Client: A tryptophan sits midway along the mostly helical site I want to bind, on a DUF7667 family protein from Bacillales. My binder is a 91-residue minibinder.

The target sequence is: MYVVHRVAELLVLSQHRPLTEHEQKEWRESEQFLINREWNLAKLKNFSEMAHMTDDTEWQHEICEKLERMEEAQ

The starting design is: SEEEEEEEEEEELGEKIEKYFLRMFEPYFEELEASKDNPPISRLIAEKIIDTADELLERLTKRVKNKKALERFEKIASEITSRAAEFLANN

A model of the two together, with the target as the first chain:
Amino acid sequence: MYVVHRVAELLVLSQHRPLTEHEQKEWRESEQFLINREWNLAKLKNFSEMAHMTDDTEWQHEICEKLERMEEAQ
Amino acid sequence: SEEEEEEEEEEELGEKIEKYFLRMFEPYFEELEASKDNPPISRLIAEKIIDTADELLERLTKRVKNKKALERFEKIASEITSRAAEFLANN
Repeated sequence: MYVVHRVAELLVLSQHRPLTEHEQKEWRESEQFLINREWNLAKLKNFSEMAHMTDDTEWQHEICEKLERMEEAQ
Repeated sequence: SEEEEEEEEEEELGEKIEKYFLRMFEPYFEELEASKDNPPISRLIAEKIIDTADELLERLTKRVKNKKALERFEKIASEITSRAAEFLANN
């Protein structure tokens, strides 16, 4: 995942010097992106269990499509 | 009777959904508490809890027919969203 690689680069840089304003902005944006992505993945997995319990095959397909789209956007 | 059997199945489904609804949010509130020293993150989590509970209730309202079960789901969703909203008001 490219965002994780960039966060790791910024972490290493911060050990050698203070981050620039641009790098700090990159850090905040990358952190929020990763948290939001992990939350959306967790939500969709829980909704998949709920869609299975209610036997809602249309909702199951919607969830699968969203999960596939999230993996492609990496 | 077939009518009694259908009502029992709907109540069992409602109870199963209710248990999962409550259990689903326990880790989220644990994460919220663990992040409370980081307000940008904890506010994001609290907002996500509210949005997720609202979305789940909306989906269940379209699919579940048992009115008593829906009333319980509405109460659970309201308790979850109120708890997260109270966190936002205090932090």

Consultant: That is the target's Trp39, and the binder faces the site with its first and second helices. Every structure and outcome here is a computed view of the interface, and none is a laboratory measurement.

Client: In the first helix, binder Tyr28 rests against target Trp39 and hydrogen-bonds to Asn46. Can I order Tyr28→Phe without losing binding?

Consultant: Yes, binding is predicted to improve, so this becomes the working design. Phe28 keeps the target's Trp39 and adds Ala42, while binder Lys48 settles against target Asn36. The hydrogen bond is gone, which suggests that this spot suits a plain nonpolar ring better than one tipped with a hydroxyl.

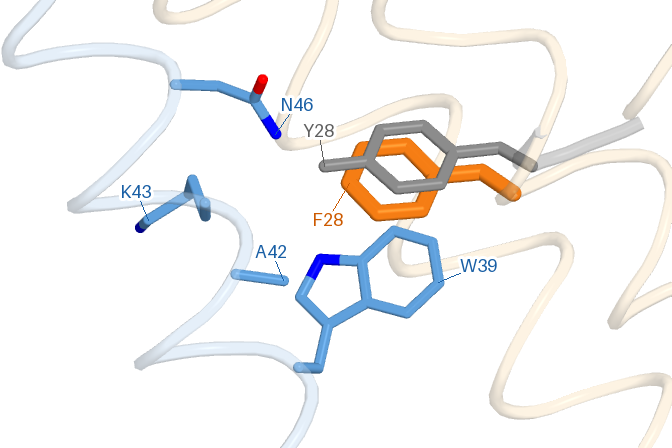
Tyr28→Phe near target Trp39, Ala42, Lys43 and Asn46, with the old side chain gray, the new one orange and target residues blue. Here and below, any dashes link polar atoms that lie close in one sampled model; the text counts only contacts that most of the models share.

Client: Binder Pro40, in the second helix, only grazes target Gln32. Does Pro40→Ala reduce the hold on the target?

Consultant: No, the predicted hold is about the same. Alanine makes no lasting contact with the target, and proline probably had little to lose. The working design keeps Pro40.

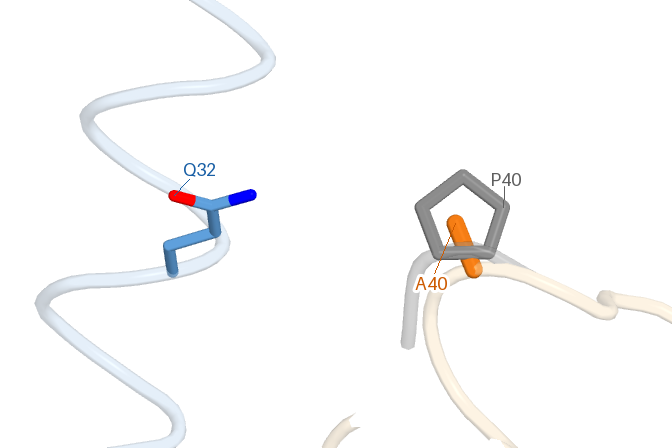
Pro40→Ala beside target Gln32.

Client: Further along that helix, binder Thr52 hydrogen-bonds to target Trp39 and lies against Lys43 and Phe47. Does the Thr52→Ile variant hold on as well as before?

Consultant: Yes, about as well in the prediction. Isoleucine packs against all of those residues, and the binder's Glu31 now touches target Trp39. Extra nonpolar contact may make up for the lost hydrogen bond. Thr52 stays.

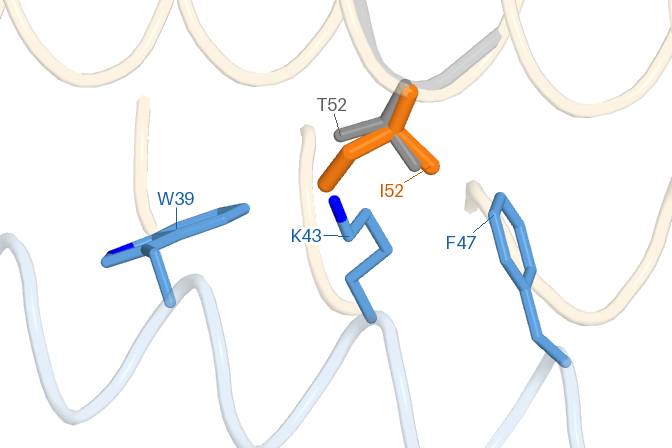
Thr52→Ile among target Trp39, Lys43 and Phe47.

Client: Binder Lys48, also in the second helix, hydrogen-bonds to target Asn36 and leans on both it and Trp39. Will the target be bound less tightly after Lys48→Phe?

Consultant: No, the computed binding is about equally tight. The ring meets target Trp39, Asn40 and Lys43, and its neighbours rearrange. Binder Ile41 leaves target Glu31 and Ile35 for Trp39, which binder Leu44 also reaches and Ile49 loses. The gains and losses seem to cancel, so Lys48 remains.

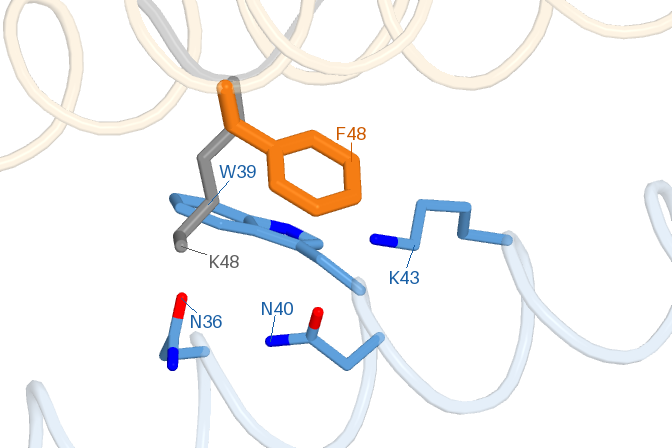
Lys48→Phe with target Asn36, Trp39, Asn40 and Lys43.

Client: In the working design, Lys16 of the first helix just brushes target Met53. Can I order Lys16→His without losing binding?

Consultant: Yes, binding is expected to hold steady. Histidine sits more fully against that methionine, but a contact at the edge of the interface apparently adds little. The substitution is not carried forward.

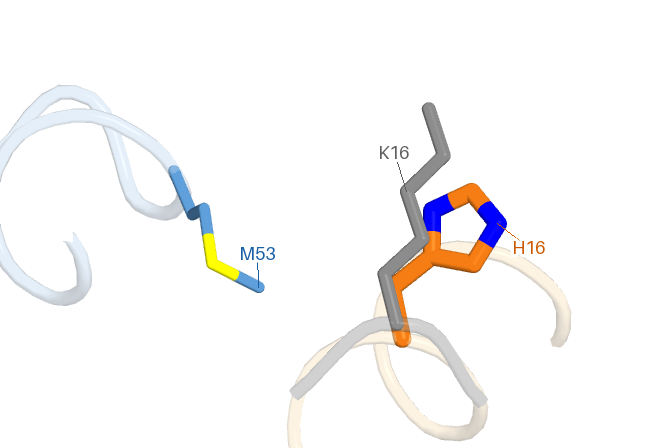
Lys16→His next to target Met53.

Client: One turn along, binder Tyr20 hydrogen-bonds to target Asn46 and spreads over Asn46, Glu49, Met50 and Met53. Does Tyr20→Asn weaken the hold?

Consultant: No, the modelled hold is essentially unaffected. The smaller asparagine keeps only the methionines, while binder Arg23 forms a salt bridge with target Glu49. That pairing may compensate, or the ring may matter less than its broad footprint suggests. Tyr20 stays.

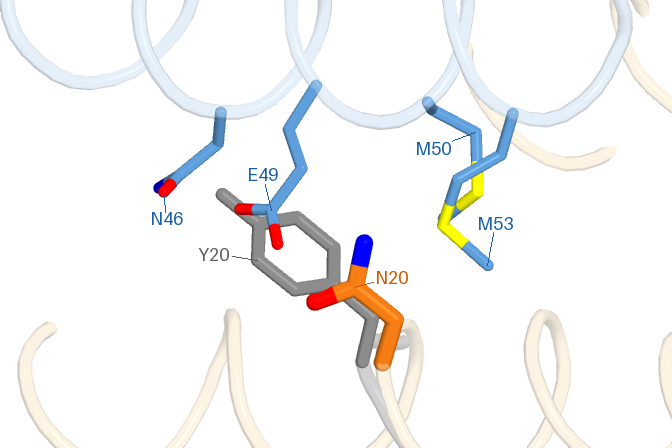
Tyr20→Asn facing target Asn46, Glu49, Met50 and Met53.

Client: Binder Ile49, in the second helix, presses against target Trp39. Does the Ile49→Val variant still hold on as well?

Consultant: No, it is predicted to hold on less well. Valine has no steady contact with the target, and binder Lys48 stops packing against target Asn36. Being one carbon smaller than isoleucine, valine probably falls short of the tryptophan. The working design keeps Ile49.

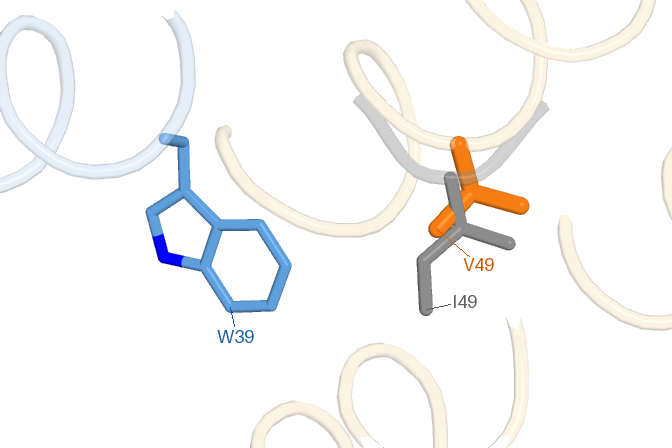
Ile49→Val beside target Trp39.

Client: Late in the second helix, binder Arg59 lies against the target's Trp59 and forms a salt bridge with its Glu62. Will the target be bound less tightly after Arg59→Pro?

Consultant: Yes, far less tightly by prediction. The binder has no reliable placement on the target, so I cannot describe new contacts. Proline lacks both the charge and the backbone NH that a helix needs, so it likely disrupts the helix as well as removing the arginine's interactions. Arg59 remains.

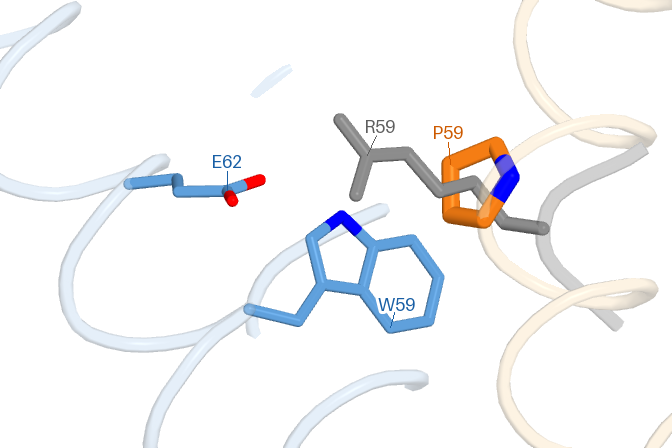
Arg59→Pro with target Trp59 and Glu62.

Client: Back to binder Lys48, which lies on target Trp39 and Asn36 and hydrogen-bonds to the latter. Can I order Lys48→Arg without losing binding?

Consultant: Yes, predicted binding holds steady. Arginine retains the hydrogen bond to target Asn36 and the packing on Trp39. Both side chains are long with a positive tip, so they plausibly do the same job. Lysine stays.

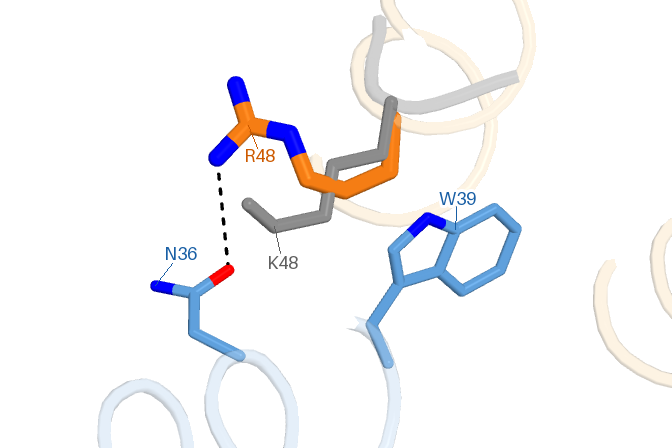
Lys48→Arg near target Asn36 and Trp39.

Client: Does Tyr20→His loosen the binder's hold, given that tyrosine's hydrogen bond to target Asn46 and its contacts with Glu49, Met50 and Met53?

Consultant: No, the computed hold hardly changes. Histidine hydrogen-bonds to target Asn46 and Glu49 and still covers the methionines, while binder Ile17 gains target Met53. The added polar contact brings no clear benefit, perhaps because water competes for it. Tyr20 is kept.

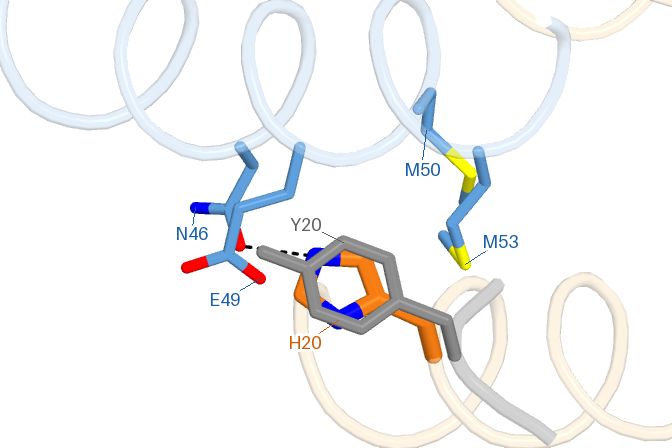
Tyr20→His facing target Asn46, Glu49, Met50 and Met53.

Client: Binder Pro40 still makes only that glancing contact with target Gln32. Does the Pro40→Arg variant hold on as well as before?

Consultant: Yes, and it is predicted to hold even better. Arginine reaches out to lie against the target's Arg28 and form a salt bridge with the target's Glu31. Since alanine here changes little, the gain probably comes from these new contacts rather than from removing proline. The working design now carries Phe28 and Arg40.

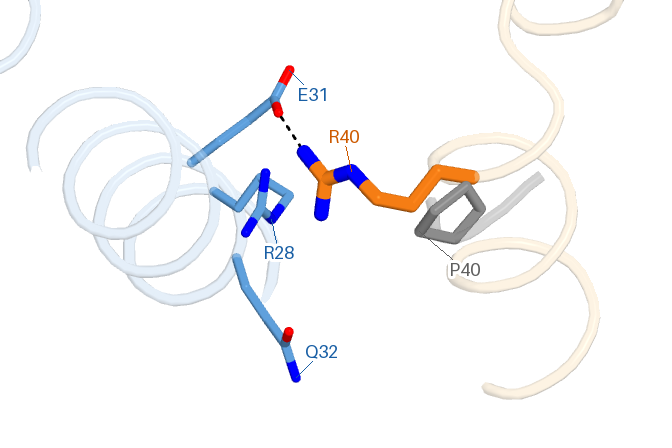
Pro40→Arg with target Arg28, Glu31 and Gln32.

Client: Binder Arg59 has its contact with target Trp59 and its salt bridge to Glu62. Will the target be bound less tightly after Arg59→Phe?

Consultant: Yes, less tightly in the prediction. Phenylalanine packs against target Phe47 and Trp59, and binder Arg63 also reaches that tryptophan, but the salt bridge is gone. Aromatic contact apparently cannot replace the charge pairing, which proline lacks too. Arg59 stays.

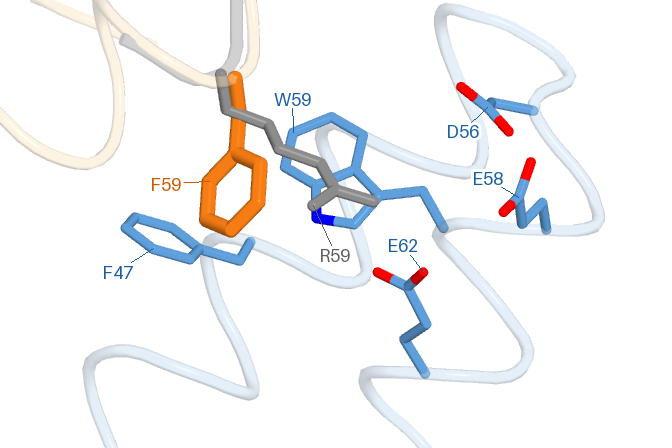
Arg59→Phe among target Phe47, Asp56, Glu58, Trp59 and Glu62.

Client: Early in the second helix, binder Ile41 touches target Glu31 and Ile35. Can I order Ile41→Val without losing binding?

Consultant: Yes, binding is expected to stay level. Valine touches the same residues, so the extra carbon seems dispensable here, unlike at binder position 49, where the same trim loses the contact. The working design keeps Ile41.

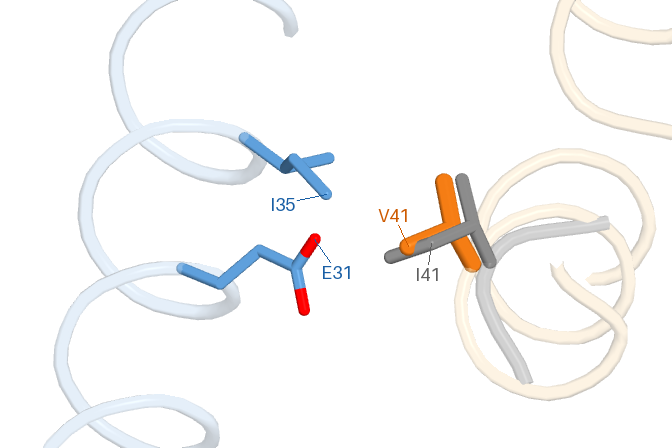
Ile41→Val beside target Glu31 and Ile35.

Client: Binder Glu8, early in the first helix, has no lasting contact with the target. Does Glu8→Ala reduce the hold?

Consultant: No, the predicted hold is unaffected. Alanine is also out of contact, and it sits comfortably in helices, so there is little reason to expect a change. Glu8 remains.

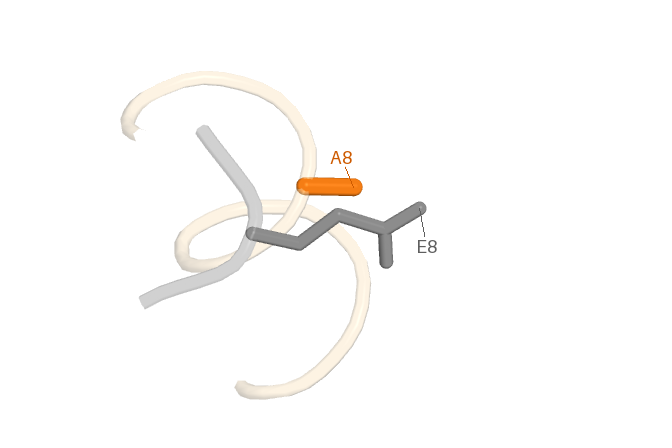
Glu8→Ala, with no target residue close enough to be drawn.

Client: Binder Tyr20 still hydrogen-bonds to target Asn46 and covers Glu49, Met50 and Met53. Does the Tyr20→Met variant hold on as well?

Consultant: Yes, about as well, as modelled. Methionine covers the same surface without the hydrogen bond. Taken with asparagine and histidine, this suggests that neither the ring nor that bond is essential. All of them keep contact with the target's Met50 and Met53. Tyr20 stays.

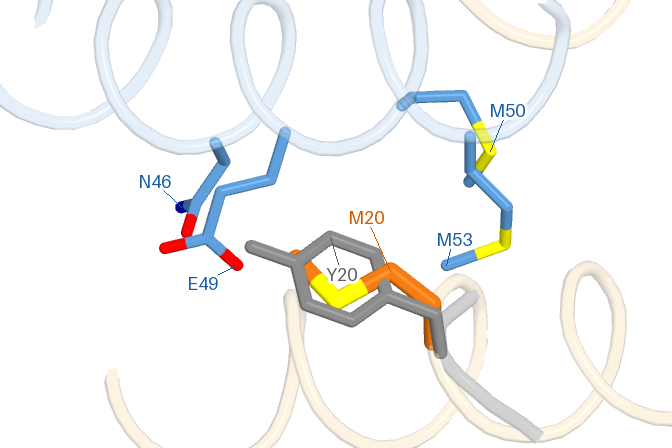
Tyr20→Met facing target Asn46, Glu49, Met50 and Met53.

Client: Glu9, in the binder's first helix, makes no steady contact with the target. Will binding be less tight after Glu9→Ala?

Consultant: No, it is predicted to be about equally tight. Alanine does not engage the target either, and this charge is probably too remote to matter. The substitution is not kept.

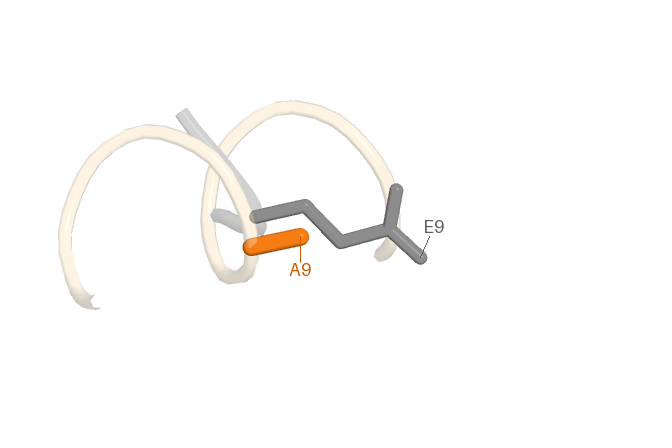
Glu9→Ala, with no target residue near enough to show.

Client: Can I order Lys48→Val without losing binding, when that binder lysine hydrogen-bonds to target Asn36 and runs alongside Trp39?

Consultant: No, predicted binding drops sharply. Valine still touches target Trp39, as the binder's Glu31 now does, but it loses Asn36. Binder Ile49 also loses the tryptophan, and Thr52 its hydrogen bond to it.

The missing charge or Asn36 bond is unlikely to be the whole explanation, because phenylalanine is tolerated without either. More likely valine is too short, and its branching near the backbone suits a helix poorly, unsettling the packing around target Trp39. Lys48 stays.

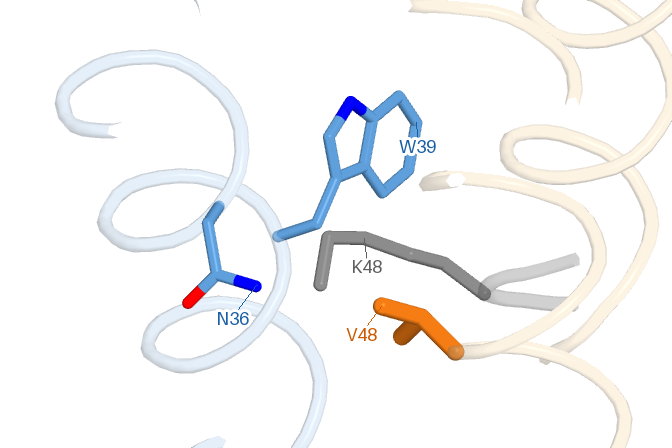
Lys48→Val near target Asn36 and Trp39.

Client: Binder Arg63, at the far end of the second helix, touches Asp56 in a target loop and forms a salt bridge with it. Does Arg63→Asn reduce the hold?

Consultant: No, the computed hold is much the same. Asparagine hydrogen-bonds to target Asp56 and packs against it and Thr54. A neutral polar partner seems sufficient for this loop. The working design keeps Arg63.

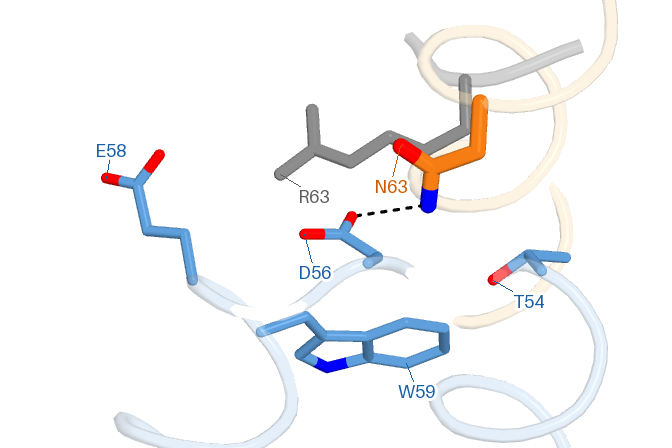
Arg63→Asn with target Thr54, Asp56, Glu58 and Trp59.

Client: Binder Leu44, in the second helix, rests on target Gln32 and Ile35. Does the Leu44→Ile variant hold on as well as before?

Consultant: Yes, about as well by prediction. Isoleucine keeps target Gln32 but loses Ile35, which binder Lys48 picks up, possibly offsetting the loss. Leu44 remains.

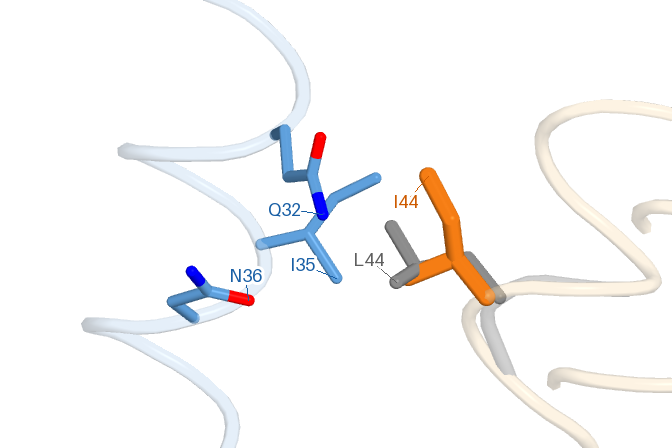
Leu44→Ile beside target Gln32, Ile35 and Asn36.

Client: Which design comes out best overall?

Consultant: The one carrying Tyr28→Phe and Pro40→Arg. It is predicted to bind better than the starting design, and its interface is modelled with confidence.

Its sequence is: SEEEEEEEEEEELGEKIEKYFLRMFEPFFEELEASKDNPRISRLIAEKIIDTADELLERLTKRVKNKKALERFEKIASEITSRAAEFLANN

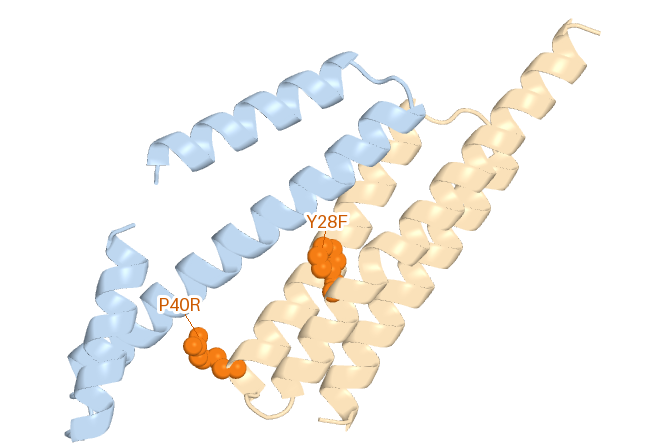
The final complex, with the target pale blue, the binder pale orange and the side chains that differ from the start as orange spheres.

Client: What does this target want from a binder?

Consultant: The predictions favor close packing around the target's Trp39. On the binder, that means a nonpolar ring at position 28, isoleucine's reach at 49, and a long or large side chain at 48, where lysine, arginine and phenylalanine all serve. Binder Ile45 and Thr52 complete that cluster. Beside it, binder Ile17, Met24, Leu56 and Leu60 cover the nonpolar patch around target Phe47 and Met50, though no trial tests them.

Toward either end of the site, the predictions favor arginine opposite a glutamate: binder Arg40 with target Glu31, and binder Arg59 with target Glu62. Binder positions 8, 9, 16, 20, 41, 44, 52 and 63 accept the substitutions tried with little predicted change. The things to avoid are valine at binder position 48 or 49, trading the charge at 59 for a nonpolar ring, and proline at that point in the helix.